# Substitutions in a nanobody against a Lentzea DUF2218 protein

The target is a DUF2218 domain-containing protein from Lentzea: MTEFTSVGRSATDRASRYGSQLVKHFTHKDLEGSWEDTRGFVRFSLGLAEFEASSDALVMRVVCSSEEDVARLQDVVERHLVRFGTRDELTVTWS

The starting nanobody, numbered sequentially along its chain: QVQLVETGGGLVQPGGSLRLSCTASGFTFSAIFMHWVRQAPGKGLEWLSGISTVGDRESYARSVKGRFTISRDNAKNTLYLQMNSLQPDDTAVYFCVKDGDSPDPKRGEQYWGQGTQVTVSS

Computed backbone of the complex, before any changes:
């Protein structure tokens, strides 16, 4: 089957902090994942979310088996990041 | 108690348009990814479209892309489907679907409305 992917970017100078917070949140909800240095992942039933922090952005990559699941997983990752980053007014741009 | 009530179905001629509405209650509508799904007579379920919680990201199945538009009004707890250029094979019961509210939505329970009939016929 074809993989469906999308890449999201959120501008922030606190990317590693937010990336680790996202992964920690989901692993506390019994999802498989880990964060190490500037990279991490979470494995959802919907698909795989991968994260990479740079000095100026958090990059998120979602990989799913359908367009429907990409749309659902994008929303999960985005709404959690935006909630955690409310004070920094974080947003996500997907491509 | 979660309730989803679809309205706006009916009989329309080929090439016509309809706008479906789905009024939601019993949950925080603005926090939930929403879908439209249909079932044609004697056929399985076909996912048509989904929309993000904020309403800024829309997704469509290839069969309806360019003809159907999903939207939501979070202040009114209402989901919409604008259907244009309808064809006889769009005849189906159309369902509004609430996604799961788990951190992993496939682990959560989806809730469905009772559906609204759309019939496209001469």

Every structure here, and every gain, loss or tie, is a computational estimate rather than a measurement.

## H35Y

Q: The binder's H35, in CDR1, rests against E68 and R72 on a target helix. Is complex formation favoured or disfavoured by H35Y?

A: Neither; predicted binding is about the same. Tyrosine only grazes those two residues, while the binder's R57 gains a salt bridge to target E78. The larger ring seems to offer no net benefit, so H35 stays.

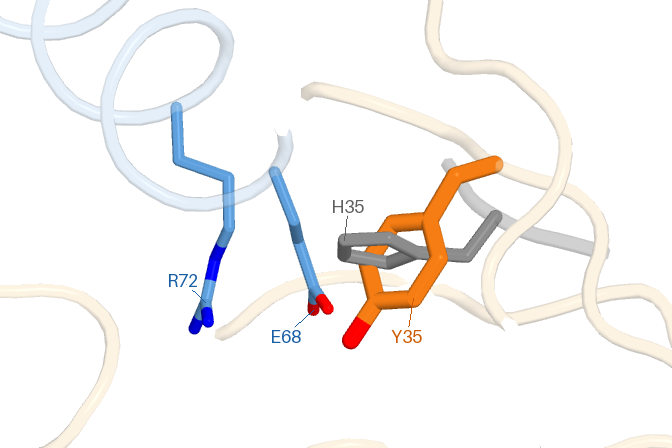
H35Y beside target E68 and R72, with the old side chain in gray, the new one in orange and target residues in blue. In every panel, a dashed line is a polar contact in that particular model; the discussion ignores those that don't recur across predictions.

## S102T

Q: The binder's S102, in CDR3, makes only glancing contact with target R79. Which binds more strongly, S102T or the starting design?

A: The starting design is predicted to bind more strongly, and it is kept. Threonine touches R79 just as lightly, and the binder's R57 gains a salt bridge to target E78. These contacts do not explain the decline.

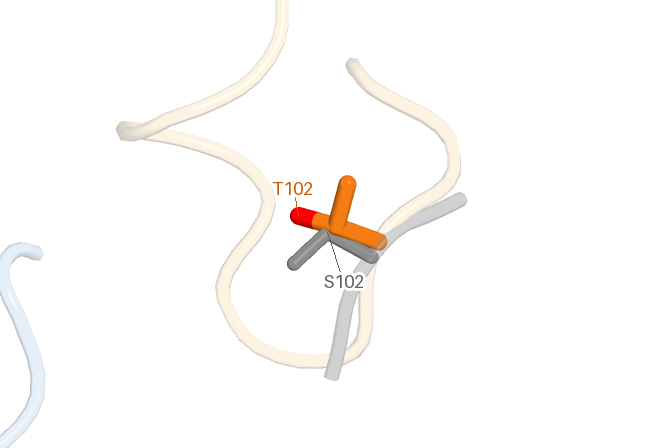
A close-up of S102T, with no target residue near enough to be drawn.

## R107P

Q: The binder's R107, in CDR3, lies against L31 in a target loop. Does the R107P variant bind less well than the starting design?

A: No, it is predicted to bind far better. Proline settles against target loop residues S45 and L46. Elsewhere, the binder's R57 forms a salt bridge with target E78, its D99 packs against target R72, and its D101 makes a backbone hydrogen bond with target R79, although the binder's F33, H35 and D104 lose some packing.

Proline restricts the backbone, so it may hold CDR3 in a shape that suits this surface. R107P becomes the best design so far.

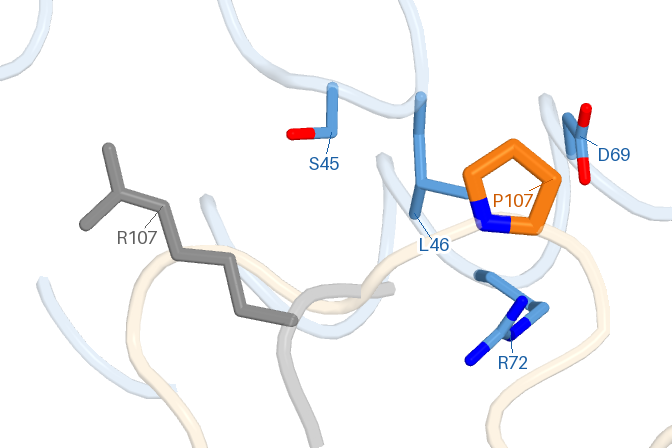
R107P with target S45, L46, D69 and R72, the old binder laid onto the new pose.

## S102T on the R107P design

Q: With P107 in place, the binder's S102 has a backbone hydrogen bond with target R79. Does S102T now favour or disfavour complex formation?

A: It is strongly disfavoured in the prediction, and serine stays. Threonine keeps the bond, but its neighbour D101 loses its own backbone bond with target R79. Threonine branches right beside the main chain, which may distort this stretch of CDR3.

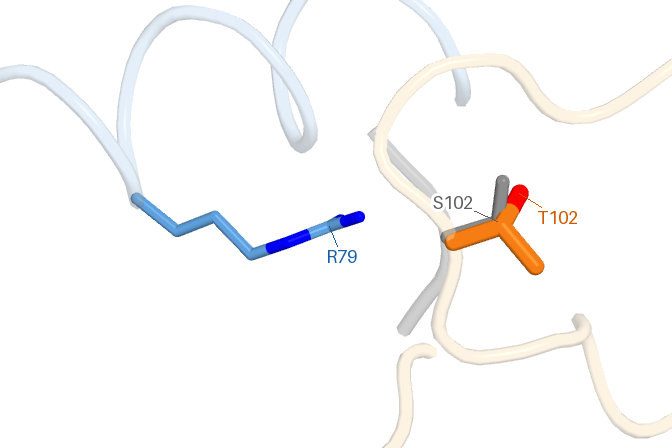
S102T beside target R79.

## D99N

Q: The binder's D99, in CDR3, packs against target R72 and forms a salt bridge with it. Rank D99N against the best design so far: which binds more strongly?

A: The best design so far has the stronger computed binding and is retained. Asparagine still packs against R72, but a hydrogen bond replaces the salt bridge, and several CDR1 and CDR2 contacts rearrange. The two side chains are nearly the same size, so the missing negative charge is the likely cost.

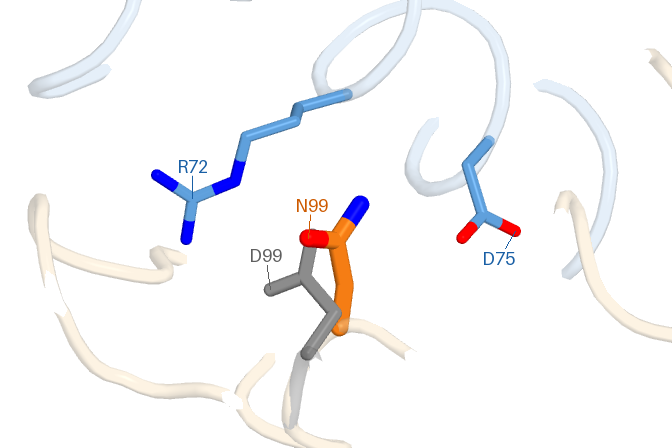
D99N with target R72 and D75.

## S52G+G108D

Q: The binder's S52, in CDR2, has no consistent contact with the target, and its G108, in CDR3, just brushes target R72. Does S52G+G108D bind less well than the best design so far?

A: No, modelled binding improves. G52 lightly touches target D75, while D108 finds no lasting partner. The binder's T53 gains a backbone hydrogen bond with D75, and its F33 and H35 regain packing against target R72 and E68, respectively. The binder's D56 no longer sits near the like charge of target E78, though its R57 loses its hold on target Q74.

Glycine may let CDR2 settle more comfortably against the helix, but neither substitution is tested alone, so the credit belongs to the pair. Both are carried forward with R107P.

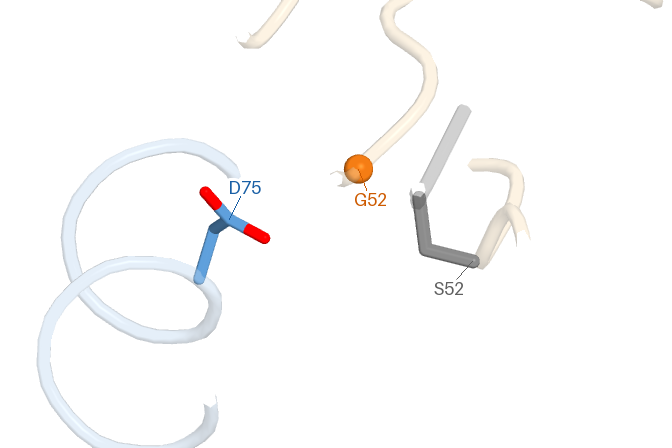
S52G beside target D75.

## F33Q+D104Q

Q: The binder's F33, in CDR1, covers target A71, R72 and D75. Its D104, in CDR3, nestles among target L31, F44 and S45, hydrogen bonding to both the side chain and backbone of S45. Is complex formation favoured or disfavoured by F33Q+D104Q?

A: Heavily disfavoured, according to the prediction, so the pair is dropped. Q33 still packs against target D75 and bonds to the backbone of A71, but loses the rest of the ring's packing. Q104 keeps only target L31. Losing nonpolar coverage of the helix could be responsible, as could losing the bonds to S45; this variant cannot separate them.

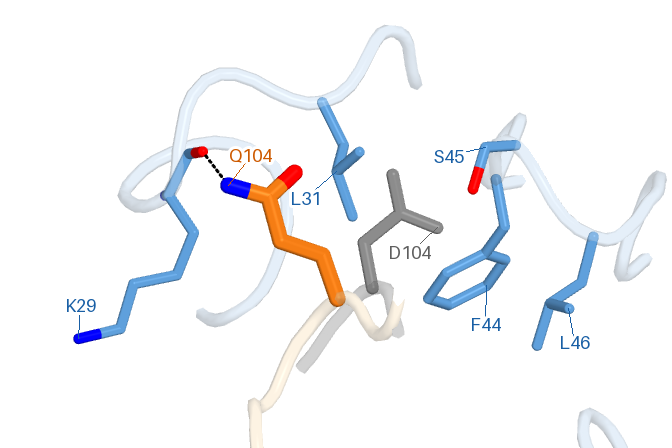
D104Q with target K29, L31, F44, S45 and L46.

## R57N

Q: The binder's R57, in CDR2, forms a salt bridge with target E78, hydrogen bonds to the backbone of target V92 and lies against target W94. Which binds more strongly, R57N or the best design so far?

A: The best design so far, by a wide predicted margin. Asparagine holds no stable contact, and the binder's T53 loses its packing against target D75. A short, neutral side chain probably lacks both the reach and the charge that arginine uses here. R57 stays.

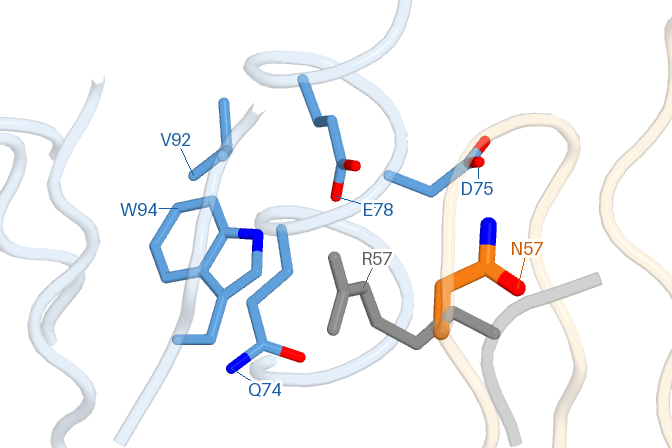
R57N with target Q74, D75, E78, V92 and W94.

## V54M+S59R

Q: In the binder's CDR2, V54 sits against target E78 and R79, while S59 skims target A71 and Q74. Does V54M+S59R bind less well than the best design so far?

A: Yes, it is expected to bind far less well, and neither substitution is kept. R59 looks productive: it packs against target A71 and Q74, hydrogen bonds to Q74 and forms a salt bridge with E78. However, M54 loses valine's contacts, and the binder's F33, H35 and T53 also give up interactions. New contacts at one position may come at the price of the surrounding fit, though neither substitution can be blamed alone.

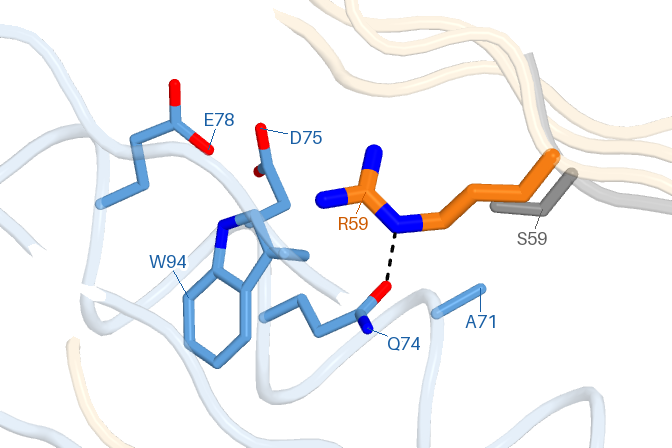
S59R with target A71, Q74, D75, E78 and W94.

## S102K

Q: The binder's S102 meets target R79 through a backbone hydrogen bond. Does S102K favour or disfavour complex formation?

A: Neither; computed binding is essentially unchanged, and serine stays. Lysine keeps the same bond. Since a long, charged side chain is tolerated where threonine is not, the trouble with threonine is probably its branching near the backbone rather than its size.

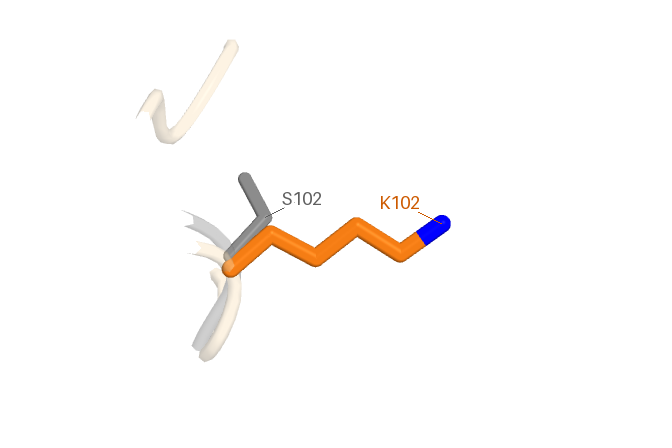
A close-up of S102K, with no target residue within drawing range.

## V54D

Q: The binder's V54 provides a small nonpolar surface against target E78 and R79. Rank V54D against the best design so far: which binds more strongly?

A: The best design so far is predicted to be much stronger, so valine remains. Aspartate makes no persistent contact. The binder's R57 gains bonds to target A71 and Q74, but its F33, H35 and T53 lose interactions along the helix. Repulsion from target E78 may add to the cost of losing valine's packing. Methionine also fails to make contact in V54M+S59R, suggesting that compact shape matters too.

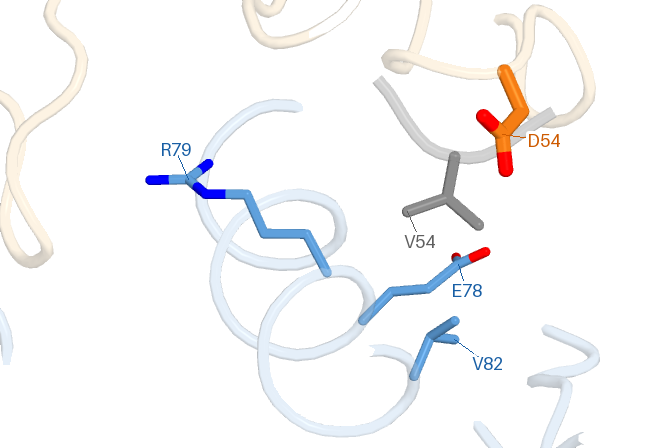
V54D with target E78, R79 and V82.

## D99W

Q: The binder's D99 sits against target R72 and pairs with its charge. Does the D99W variant bind less well than the best design so far?

A: Yes, far less well in the prediction, and it is set aside. The variant cannot be placed reliably on the target, so there are no new contacts to interpret. Tryptophan removes the charge and is plausibly too bulky for this site.

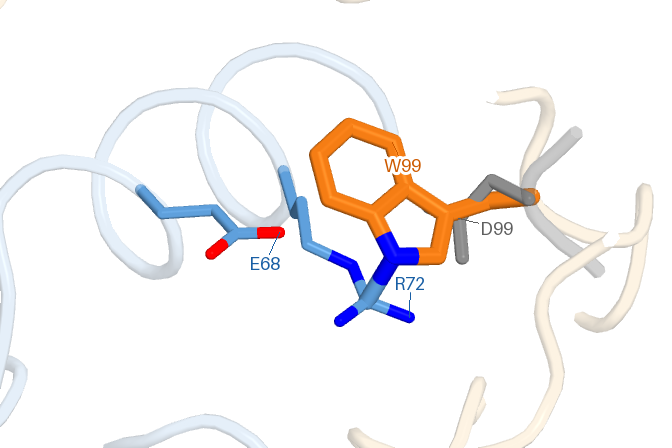
D99W with target E68 and R72.

## G52T

Q: The binder's G52 only just reaches target D75. Is complex formation favoured or disfavoured by G52T?

A: It is sharply disfavoured in the model, and glycine stays. Threonine packs against D75, but the binder's T53 stops doing so. The binder's H35 also loses target E68, and its R57 loses the bond to the backbone of target V92. A branch so close to the main chain may push CDR2 out of position.

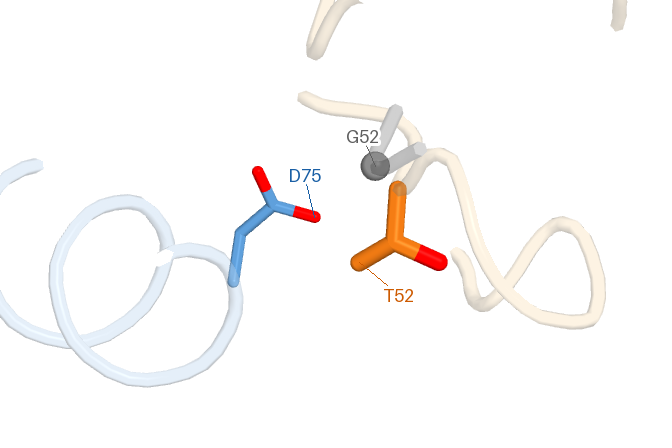
G52T beside target D75.

## R57Y+D99P

Q: The binder's R57 engages target E78, V92 and W94, and its D99 pairs with target R72. Which binds more strongly, R57Y+D99P or the best design so far?

A: The best design so far is computed to bind more strongly and keeps its place. The nanobody shifts on the target, with Y57 against target Q74 and W94, and P99 in faint contact with target D75. Both salt bridges are gone, a likely reason for the decline. New helix contacts from the binder's F33 and H35 may partly compensate, but the individual effects cannot be untangled.

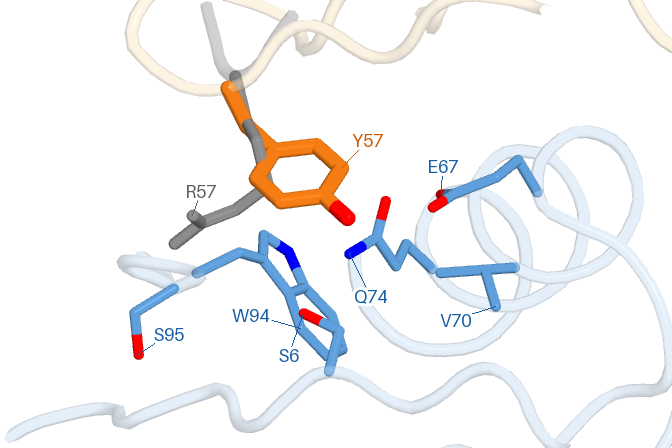
R57Y with target S6, E67, V70, Q74, W94 and S95, the old binder laid onto the new pose.

## F33W

Q: The ring of the binder's F33 lies across target A71, R72 and D75. Does F33W bind less well than the best design so far?

A: Yes, predicted binding is far weaker, and the substitution is dropped. No trustworthy bound arrangement emerges, so contacts cannot supply a reason. The larger double ring may simply not fit against the helix.

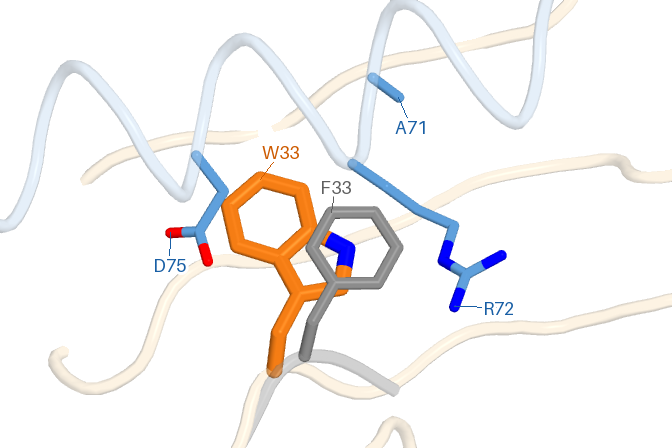
F33W with target A71, R72 and D75.

## F33M

Q: F33M replaces the same binder ring, over target A71, R72 and D75, with an unbranched side chain. Is complex formation favoured or disfavoured?

A: Favoured, the prediction says. Methionine keeps the packing against those residues. The binder's framework residue R62 gains a salt bridge to target E67, while its H35 loses contact with target E68. A flexible nonpolar chain may follow the helix surface better than a rigid ring. F33M joins the best design so far.

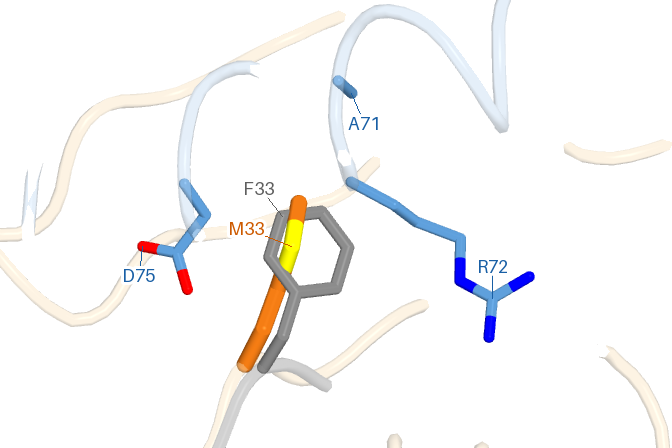
F33M with target A71, R72 and D75.

## G52L

Q: With M33 in place, the binder's G52 still has only slight contact with target D75. Rank G52L against the best design so far: which binds more strongly?

A: Neither; their predicted binding looks equivalent, so glycine stays. Leucine packs against target Q74 and D75, the binder's V54 reaches target V82, and its R57 bonds to Q74. In exchange, the binder's T53 loses packing against D75 and its R57 loses the bond to target V92.

The gains and losses appear to cancel. Leucine branches farther from the backbone than threonine, which may explain why it is tolerated, although the two variants also differ at position 33.

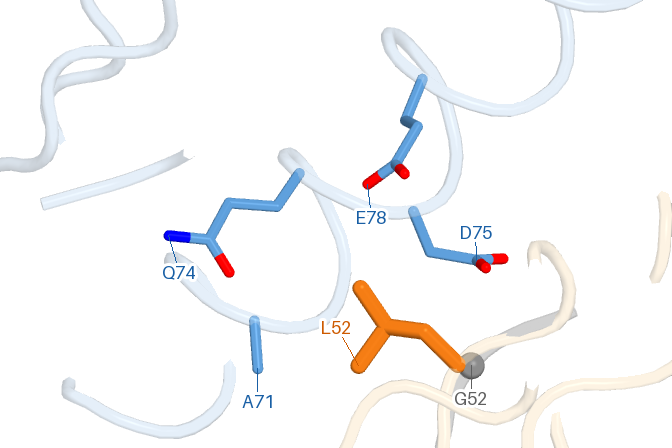
G52L with target A71, Q74, D75 and E78.

## The best design: F33M+S52G+R107P+G108D

The top-ranked design is predicted to bind far better than the start, and its interface is modelled with confidence.

Its sequence: QVQLVETGGGLVQPGGSLRLSCTASGFTFSAIMMHWVRQAPGKGLEWLSGIGTVGDRESYARSVKGRFTISRDNAKNTLYLQMNSLQPDDTAVYFCVKDGDSPDPKPDEQYWGQGTQVTVSS

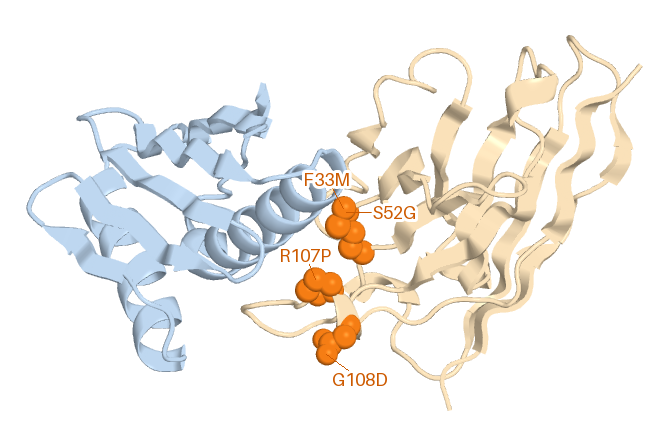
The whole final complex, with the target in pale blue, the binder in pale orange and side chains that differ from the start as orange spheres.

## What this target wants from a binder

Along the target's helical face, the predictions favour matched charges alongside modest nonpolar side chains. The binder's position 99 does best with a small acid facing target R72, and position 57 with an arginine that reaches target E78, V92 and W94. Flexible methionine suits position 33, over target A71, R72 and D75, and compact valine suits position 54, against target E78 and R79.

At the target's loops, the predictions favour proline at binder position 107, probably for the shape it gives CDR3. The binder's P103, D104 and P105 supply the final contacts there, including hydrogen bonds from D104 to target S45, though none is tested alone. The binder's G52 and D108 are favoured as a pair.

The predictions argue against threonine at binder positions 52 and 102, tryptophan at 33 and 99, aspartate at 54, and removing the charge at 57 or 99. Tyrosine at 35, leucine at 52 and lysine at 102 are tolerated without benefit. An added contact seems to help only when the surrounding fit survives.